# Substitutions in a nanobody against a Pseudoclavibacter enzyme

The target was a mycothiol-dependent enzyme of the maleylpyruvate isomerase family, from Pseudoclavibacter. Its site combined helical surfaces bearing small, mostly nonpolar side chains with neighbouring loops and several arginines. The binder was a 123-residue nanobody. All structures and binding outcomes here came from computational prediction, and none was measured.

Target sequence: MPQRPFPDPDRPYFTPSKRVAGDWSAHIATTLDRTATLLAGLTPEQWETPSKCDGWSVRDVAGHLAWRLGSPTSSLVREASRGVLRKGLRVDSYLDEVAKREGAAPTEELVDRIRTIAAAKVVSPTRAGISELTEAVVHTYDMTEALGLRIRLSPRSTSAVALVRTRVPLSSAASLAKRNRLRATDARWQIGESGPVLEATAARIVLRLFGRTVELGS

Starting nanobody: DVQLVESGGGLVQPGGSLRLSCAASGRTSSIDVMGWFRQAPGKEREFIGAIGWDSDLTYYALSEKGRFTISRDNSKNTLYLQMNSLRPEDTAVYYCAAADEFVDFKESDFDYWGQGTLVTVSS

A model of the two together, with the target as the first chain:
């Protein structure tokens, strides 16, 4: 499961492309494939580690990913509707139940499911836009940051995911990017045009923008 | 930096097969994706397919109909293109390409290129 270093740690920072719509299937596939390879090397104890997604272990996050990215849209809608009706729960309580249910599968089965989803995105991509890339990137980092592991995800992928999040009006993410220049030191991108420079890994910047408790440097 | 050298091109009859090789040398640990392009006379370079360096996941151009298979041997830093059922319209210079970052498979997204190997499909 070796995490390869980025090829040039001193290359200039780039600003992500403002155009983030369109087909991200190859990026989703690559992200999921690398995630599955990392997961295949985890110990049983690591699978049970709490992730950066509050309330979810690494196992739960993997279960959520397999369900969210592997299920047909109709199945996702049907499951959500059935859960709300049967339990009287809000959508987030339902998603917690699904993550726990799906995460209970054997770990080698979870890894195989994620690899199968990756292959499917290449061959016959459905739901392969920025929303699905966001799921893949953010939840991968939810697992790897909690484990103290590094994963090399494409700078184009991670910068697009970060940029989209900063465009949510009136959000803390938008405010953070408005007041600071966020520099991903490993992926070599920057978001934000003025203010103090905050340096961190792409993982920590993305997680912070998505509301996880992580520290950014200066 | 990274040097790419293609081999295996040549003259082949319609219906025949060829396997192209691309040997990578130099700073190969930086490579994230490798792929194949081709350029027929008077045409633009055309993406054939690519593979992630640490992955068995392959990406093929939508126009490919399963006659070509990409594989790699990481112990030899070598990328392969197996071409079957060759037709005269497959006549082209075939190029190996590599990138340091995962890309969208456009010609401009690849950082390193080989010099190409000519494949001629003719009676």
């Amino acid at each position: 499961m070796p995490q390869r270093p980025f090829p040039d740690p001193d290359r200039p920072y780039f600003t992500p492309s403002k155009r983030v719509a369109g087909d991200w299937s190859a990026h989703i596939a690559t992200t999921l494939d690398r995630t599955a390879t990392l997961l295949a090397g985890l110990t049983p104890e690591q699978w049970e580690t709490p992730s950066k997604c509050d309330g979810w272990s690494v196992r739960d996050v993997a279960g959520h990913l397999a369900w969210r990215l592997g299920s047909p849209t109709s199945s996702l809608v049907r499951e959500a509707s059935r859960g709300v009706l049967r339990k009287g729960l809000r959508v987030d309580s339902y998603l917690d139940e699904v993550a726990k249910r799906e995460g209970a599968a054997p770990t080698e089965e979870l890894v195989d499911r994620i690899r199968t989803i990756a292959a499917a995105k290449v061959v016959s991509p459905t739901r392969a836009g920025i929303s699905e890339l966001t799921e893949a990137v953010v939840h991968t980092y939810d697992m790897t940051e909690a484990l103290g592991l590094r994963i090399r995800l494409s700078p184009r992928s991670t910068s697009a995911v970060a940029l989209v999040r900063t465009r949510v009006p009136l959000s803390s993410a938008a405010s953070l990017a408005k007041r600071n220049r966020l520099r991903a030191t490993d992926a070599r991108w920057q978001i934000g045009e003025s203010g103090p420079v905050l340096e961190a890994t792409a993982a920590r910047i993305v997680l912070r923008l998505f509301g996880r408790t992580v520290e950014l440097g200066s | 930096d990274v040097q790419l050298v293609e081999s295996g091109g040549g003259l082949v009859q319609p219906g025949g097969s060829l396997r192209l090789s691309c040997a990578a040398s130099g700073r190969t640990s930086s490579i994230d994706v490798m792929g194949w392009f081709r350029q027929a006379p008077g045409k633009e370079r055309e993406f054939i397919g690519a593979i992630g360096w640490d992955s068995d996941l392959t990406y093929y151009a939508l126009s490919e109909k399963g006659r070509f298979t990409i594989s790699r041997d990481n112990s030899k830093n070598t990328l392969y293109l197996q071409m079957n059922s060759l037709r005269p319209e497959d006549t082209a210079v075939y190029y190996c390409a590599a990138a340091d970052e995962f890309v969208d498979f456009k010609e401009s997204d690849f950082d390193y290129w080989g010099q190409g190997t000519l494949v001629t499909v003719s009676s």

Residues are numbered sequentially along each chain, without an antibody numbering scheme. In the starting model, binder D32 in CDR1 paired with target R4 and R34, and binder D54 in CDR2 with R4. Binder L57 and Y59 lay against the helices. From CDR3, F102 rested on target A26, H27 and T30, while binder E101, D104 and D109 reached target R11 or R156. Each step was made on the working design, the best so far, and compared with it.

## Step 1: S29→F + D56→S

S29→F + D56→S was predicted to boost binding, and the variant became the working design. Binder S29 had made a backbone hydrogen bond to target R4, whereas F29 only grazed R4 and R152. Binder D56 had lacked a steady partner, and S56 brushed target D33. Binder Y59 also lost its hydrogen bond to target T30. These contacts did not explain the gain, although removing a negative charge near D33 may have helped.

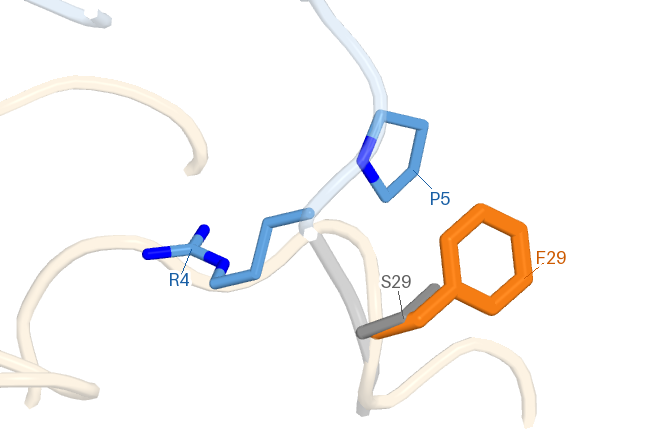
S29→F beside target R4 and P5, with the old side chain gray, the new one orange and target residues blue. Here and below, any dashes link polar atoms that lie close in one sampled model; a bond that most other predictions lack is treated as absent in the text.

## Step 2: F29→G + F105→R

With F29→G + F105→R, predicted binding was weaker, and the pair was dropped. Binder position 29 stayed at the fringe of the interface. Binder F105 had rested on target A26, but arginine only skimmed target D23. Binder D104 lost its bonds to target H27 and R156, and binder L57 left target A119. Losing the ring at 105 may have unsettled CDR3, though the flexible glycine could also have contributed.

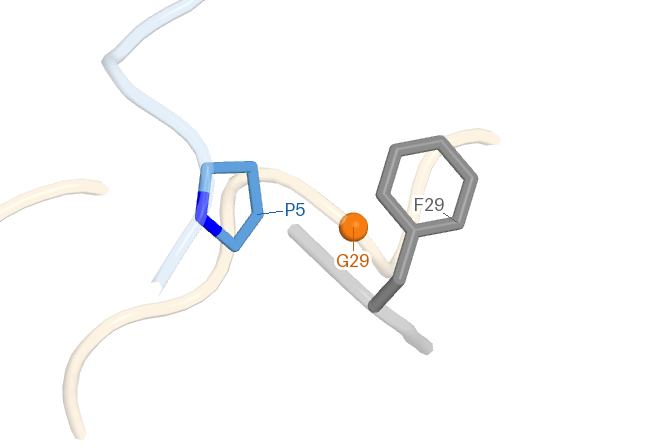
F29→G near target P5.

## Step 3: D32→Y + F102→T

The modelled interface deteriorated sharply with D32→Y + F102→T, so neither was kept. Binder D32 had formed salt bridges with target R4 and R34. Binder F102 had covered target A26, H27 and T30, with a backbone hydrogen bond to S154. The variant could not be placed reliably, plausibly because it had lost both a complementary charge and a broad packing surface.

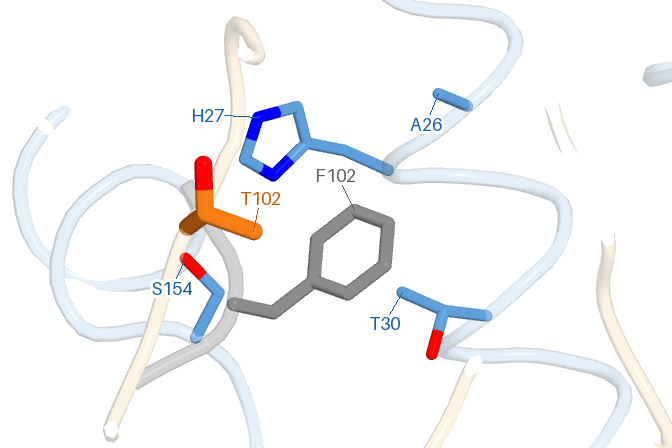
F102→T overlaid on the earlier pose, with target A26, H27, T30 and S154.

## Step 4: D32→L + F105→R

D32→L + F105→R made the nanobody much less likely to bind, by the model, and was discarded. No dependable pose emerged. Leucine is close to aspartate in size but cannot pair with target R4 and R34, and the ring against target A26 was gone again. The setback exceeded that of step 2, which shared F105→R, hinting that the charge at binder position 32 mattered.

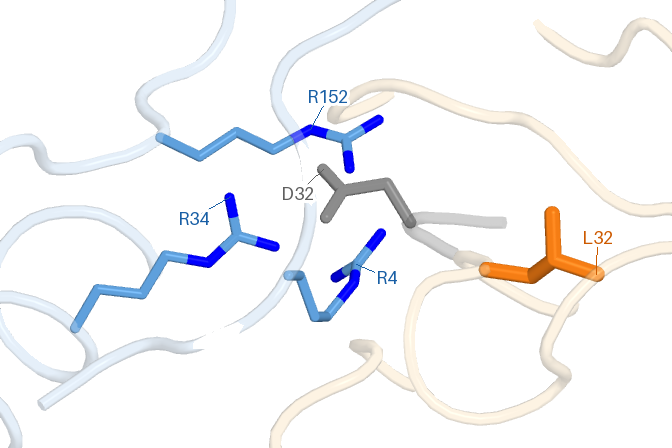
D32→L superimposed on the earlier pose, among target R4, R34 and R152.

## Step 5: D54→A + F102→W

Predicted binding was far weaker after D54→A + F102→W, and the working design stood. Binder D54 had only brushed target R34 at this stage, while binder F102 had sat against the helix carrying target H27 and T30. Tryptophan may have been too large there, but the variant's placement was uncertain and the lost acid could not be ruled out.

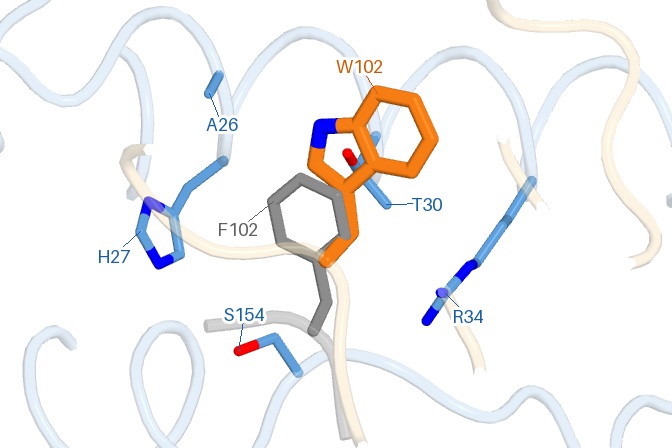
F102→W with target A26, H27, T30, R34 and S154.

## Step 6: S56→D + K106→R

S56→D + K106→R was predicted to diminish binding greatly and was rejected. The restored aspartate lost serine's light contact with target D33, and binder position 106 had no lasting partner as either lysine or arginine. Binder Y59 even regained its hydrogen bond to target T30, so the contacts left the decline unexplained. Repulsion between binder D56 and target D33 would fit both this result and step 1, but neither isolated it.

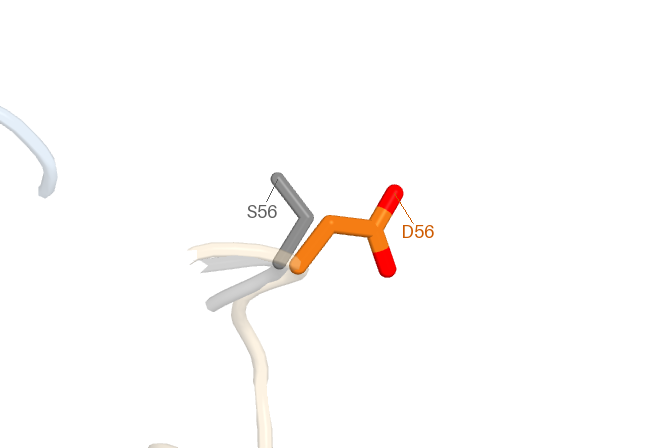
S56→D, with no target residue close enough to be drawn.

## Step 7: L57→F + F102→Y

L57→F + F102→Y caused a large deterioration of the modelled interface and was set aside. Binder L57 had fitted against target A29, D33, A118 and A119, and binder F102 against the surface around target H27. The model found no convincing arrangement for the variant. A rigid ring at 57 or an added hydroxyl at 102 could have disturbed close packing on the helices.

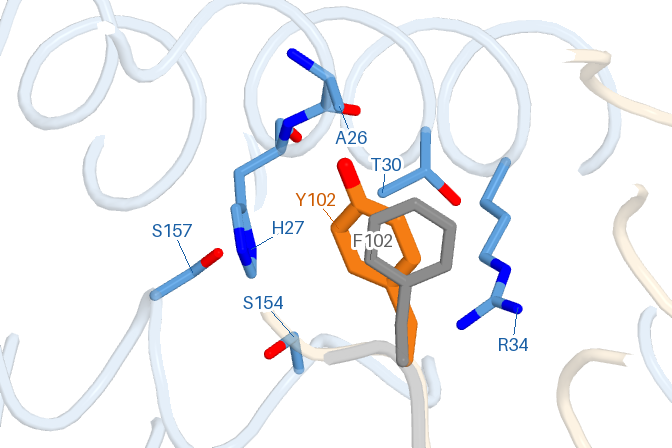
F102→Y laid onto the earlier pose, with target A26, H27, T30, R34, S154 and S157.

## Step 8: W53→Q + D104→Q

By the model, the W53→Q + D104→Q variant was far less likely to bind, and it went no further. Binder W53 had lain against target R4, while binder D104 had hydrogen-bonded to target H27 and paired with R156. The new contacts could not be assigned with confidence. Glutamine offers an arginine neither an aromatic face nor a negative charge, so either loss may have mattered.

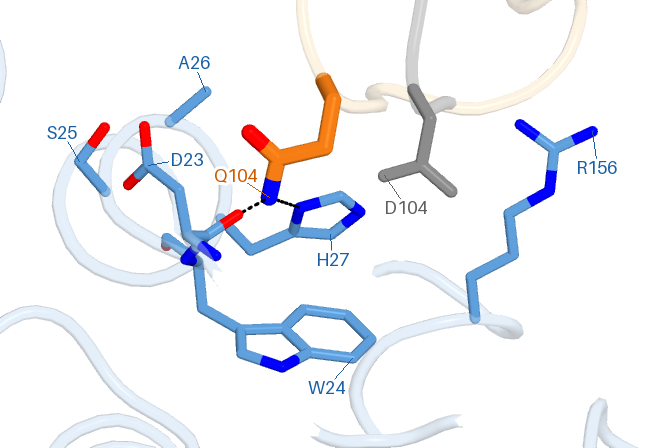
D104→Q beside target D23 through H27 and R156.

## Step 9: S55→R + E101→M

S55→R + E101→M left predicted binding much weaker and was not retained. Binder S55 had hydrogen-bonded to target D33, and binder E101 had paired with target R11 while touching P155. There was no trustworthy pose to compare. Both substitutions made the binder more positive, which probably suited this arginine-rich site poorly, and the long side chain at 55 may also have lacked room.

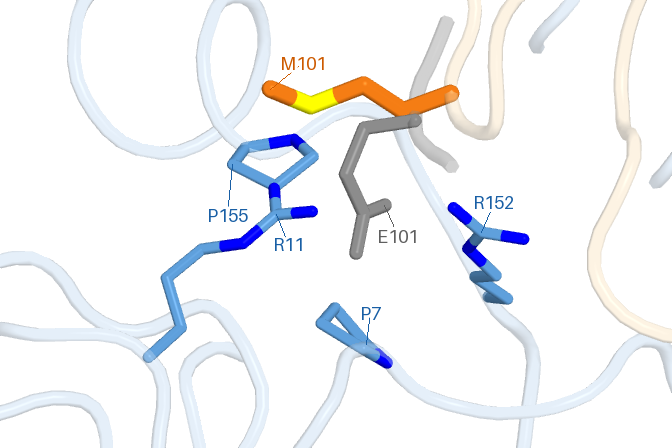
E101→M among target P7, R11, R152 and P155.

## Step 10: G52→L + V103→R

The modelled interface improved with G52→L + V103→R, and both entered the working design. Binder G52 had made no stable contact, whereas leucine reached target T30. Binder V103 had grazed target H27 and R156, while R103 made backbone hydrogen bonds to target H27 and S154, despite lying near the like charge of target R11.

Nearby, binder Y59 recovered its hydrogen bond to target T30, and binder D104 traded its hydrogen bond to target H27 for packing. Binder F102 lost target A26, and binder D109 its salt bridge to target R156. The added packing and hydrogen bonds presumably outweighed these costs, though neither substitution was tested alone.

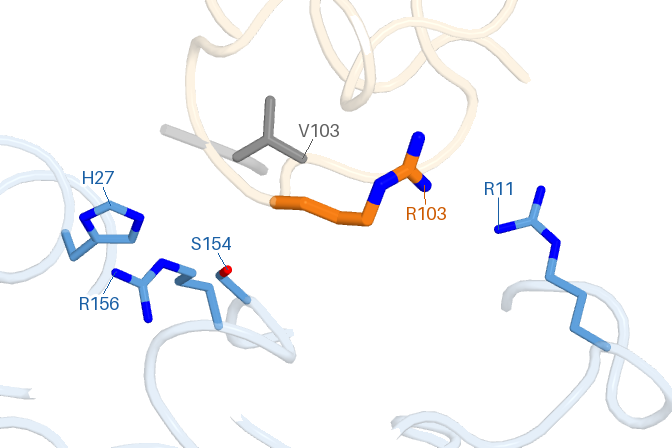
V103→R with target R11, H27, S154 and R156.

## Step 11: I31→Q + L57→W

I31→Q + L57→W was predicted to diminish binding severely, leaving the working design unchanged. Binder position 31 touched target R4 lightly before and after. Binder L57 had spanned target A29, D33, A118, A119 and V122, of which tryptophan kept only D33 and V122. Binder S55 lost its bond to D33, and binder F102 and R103 lost contacts with target S154, although F102 regained target A26. The bulky indole may have held CDR2 off the alanine-rich surface and shifted CDR3 with it.

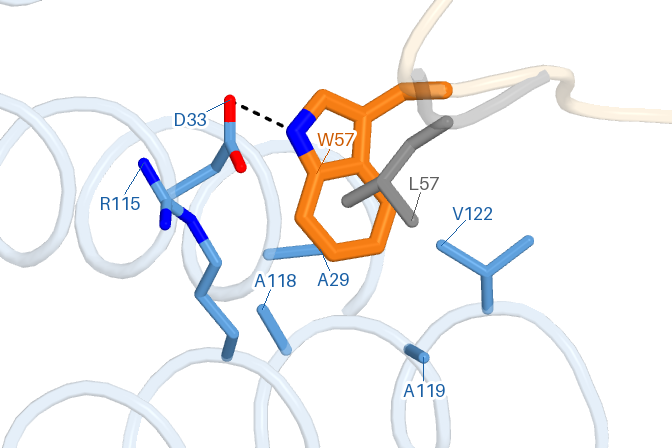
L57→W against target A29, D33, R115, A118, A119 and V122.

## Step 12: T58→I + E101→W

With T58→I + E101→W, predicted binding was stronger, and both were carried forward. Binder position 58 merely brushed target V122 in either form. Binder E101 had touched target P7 and P155 and paired with R11. Tryptophan gave up that salt bridge but kept both prolines, extended to target R152, L153, D186 and A187, and hydrogen-bonded to the L153 backbone.

Binder D32 gained packing against target R4 as binder W53 lost it. Binder R103 settled against target R11, and binder D109 paired again with target R156. The contacts suggested that the broad indole and its NH donor suited these loops, but a contribution from I58 remained possible.

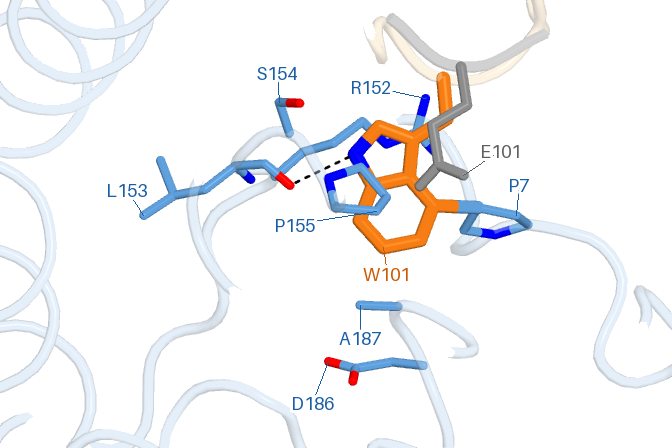
E101→W among target P7, R152 through P155, D186 and A187.

## Step 13: I31→L + L57→N

The model rated I31→L + L57→N less likely to bind, so the pair was dropped. Binder position 31 kept its backbone hydrogen bond to target R4. Binder L57 had covered target A29, D33, A119 and V122, but asparagine retained only V122. Binder F29 and W53 gained contacts with R4, while binder D32 lost its packing there and binder D109 its salt bridge. A polar amide was probably a poor match for the largely nonpolar patch.

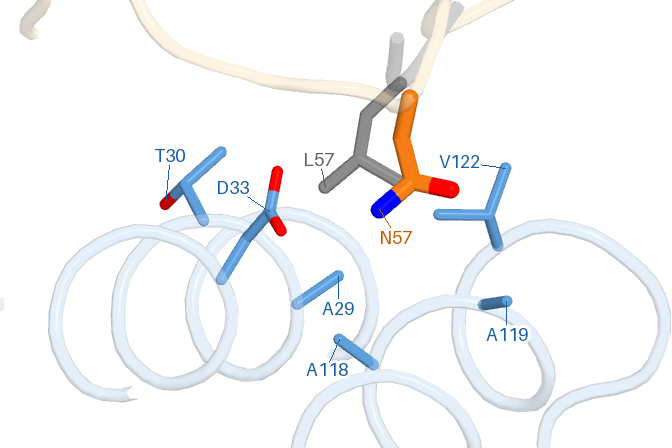
L57→N beside target A29, T30, D33, A118, A119 and V122.

## Step 14: S55→K + R103→H

After S55→K + R103→H, the modelled interface deteriorated, and neither was adopted. Binder S55 had lightly touched target D33, and lysine found no steady partner despite its complementary charge. Binder H103 preserved the backbone bonds to target H27 and S154 and the contact with P155, but leaned on target F14 in place of R11. Binder D32 lost its packing on target R4, and binder D109 its bridge to target R156. These indirect losses, shared with step 13, may have contributed.

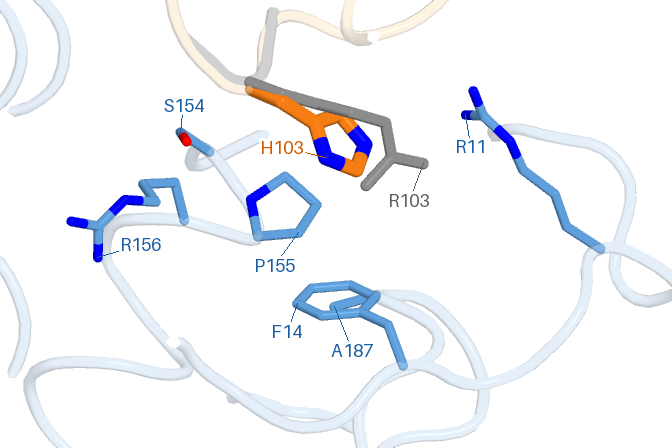
R103→H with target R11, F14, S154, P155, R156 and A187.

## Step 15: D54→Y + F102→T

D54→Y + F102→T gave far weaker predicted binding and was rejected. By now binder D54 formed salt bridges with target R4 and R34, and binder F102 lay against target H27, T30 and S154. The variant had no reliable placement. Tyrosine removed the charge and threonine could not match the ring's reach, so the causes may have resembled those in step 3.

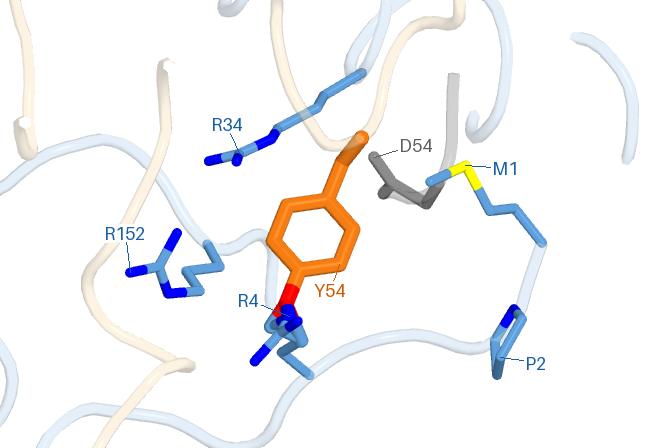
D54→Y near target M1, P2, R4, R34 and R152.

## Step 16: D32→W + W101→N

The nanobody carrying D32→W + W101→N was much less likely to bind, by the model, and was discarded. Its position on the target was unresolved. Binder D32 had paired with target R4 and R34, where tryptophan would add bulk without charge. Asparagine at binder position 101 was probably too small to cover the surface from target P7 to A187.

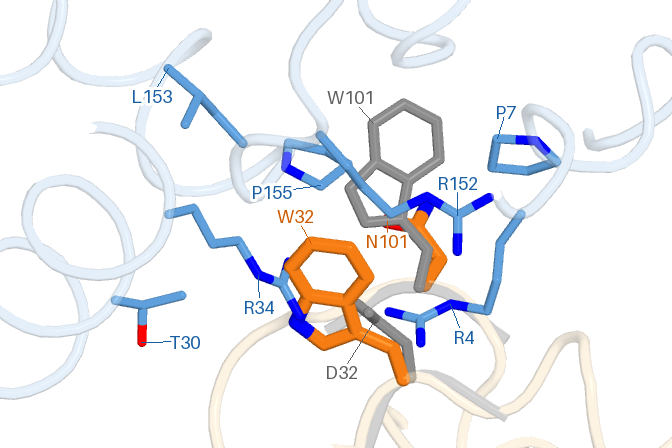
W101→N and D32→W overlaid on the earlier pose, with target R4, P7, R34, R152, L153 and P155.

## Step 17: F102→S + D109→T

F102→S + D109→T was predicted to diminish binding steeply and was not kept. Serine removed the ring that had met target H27, T30 and S154, and threonine removed the charge that had paired with target R156. No credible pose remained. Step 10 had improved despite losing that salt bridge, which made the missing ring the likelier cause.

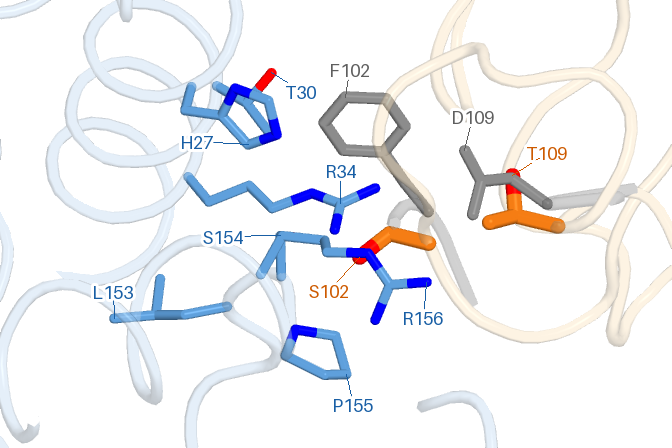
F102→S and D109→T placed on the earlier pose, with target H27, T30, R34 and L153 through R156.

## The final design

The best design was the one from step 12, carrying S29→F + G52→L + D56→S + T58→I + E101→W + V103→R. Its predicted binding was far stronger than the starting nanobody's, and its interface was modelled with confidence.

Final nanobody: DVQLVESGGGLVQPGGSLRLSCAASGRTFSIDVMGWFRQAPGKEREFIGAILWDSSLIYYALSEKGRFTISRDNSKNTLYLQMNSLRPEDTAVYYCAAADWFRDFKESDFDYWGQGTLVTVSS

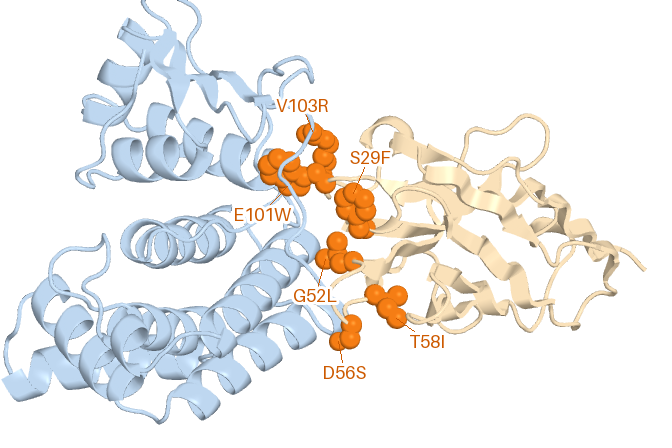
The whole final complex, with the target pale blue, the binder pale orange and side chains that differ from the start as orange spheres.

## What the predictions favored

The predictions favored acids facing the target's arginines: binder D32 and D54 at target R4 and R34, with binder D109 at target R156 and binder D111 at target R11 in the final model. In CDR3 they favored tryptophan at 101, spread over target P7, P155 and the adjoining loops, and phenylalanine at 102 against target H27 and T30. Binder R103 added backbone hydrogen bonds, while binder D104 and F105 met target H27 and A26. In CDR2, medium-sized nonpolar side chains suited the helices, with L52 on target T30 and L57 on the patch around target A119, supported by binder Y59 and small serines at 55 and 56.

The predictions disfavored variants that removed the acid at binder position 32, 54 or 104, replaced F102 with either a smaller or a larger residue, or made 57 aromatic or polar. The same held for a long basic side chain at 55 or 105. Because substitutions always came in pairs, each of these preferences remained an inference from outcomes and modelled contacts.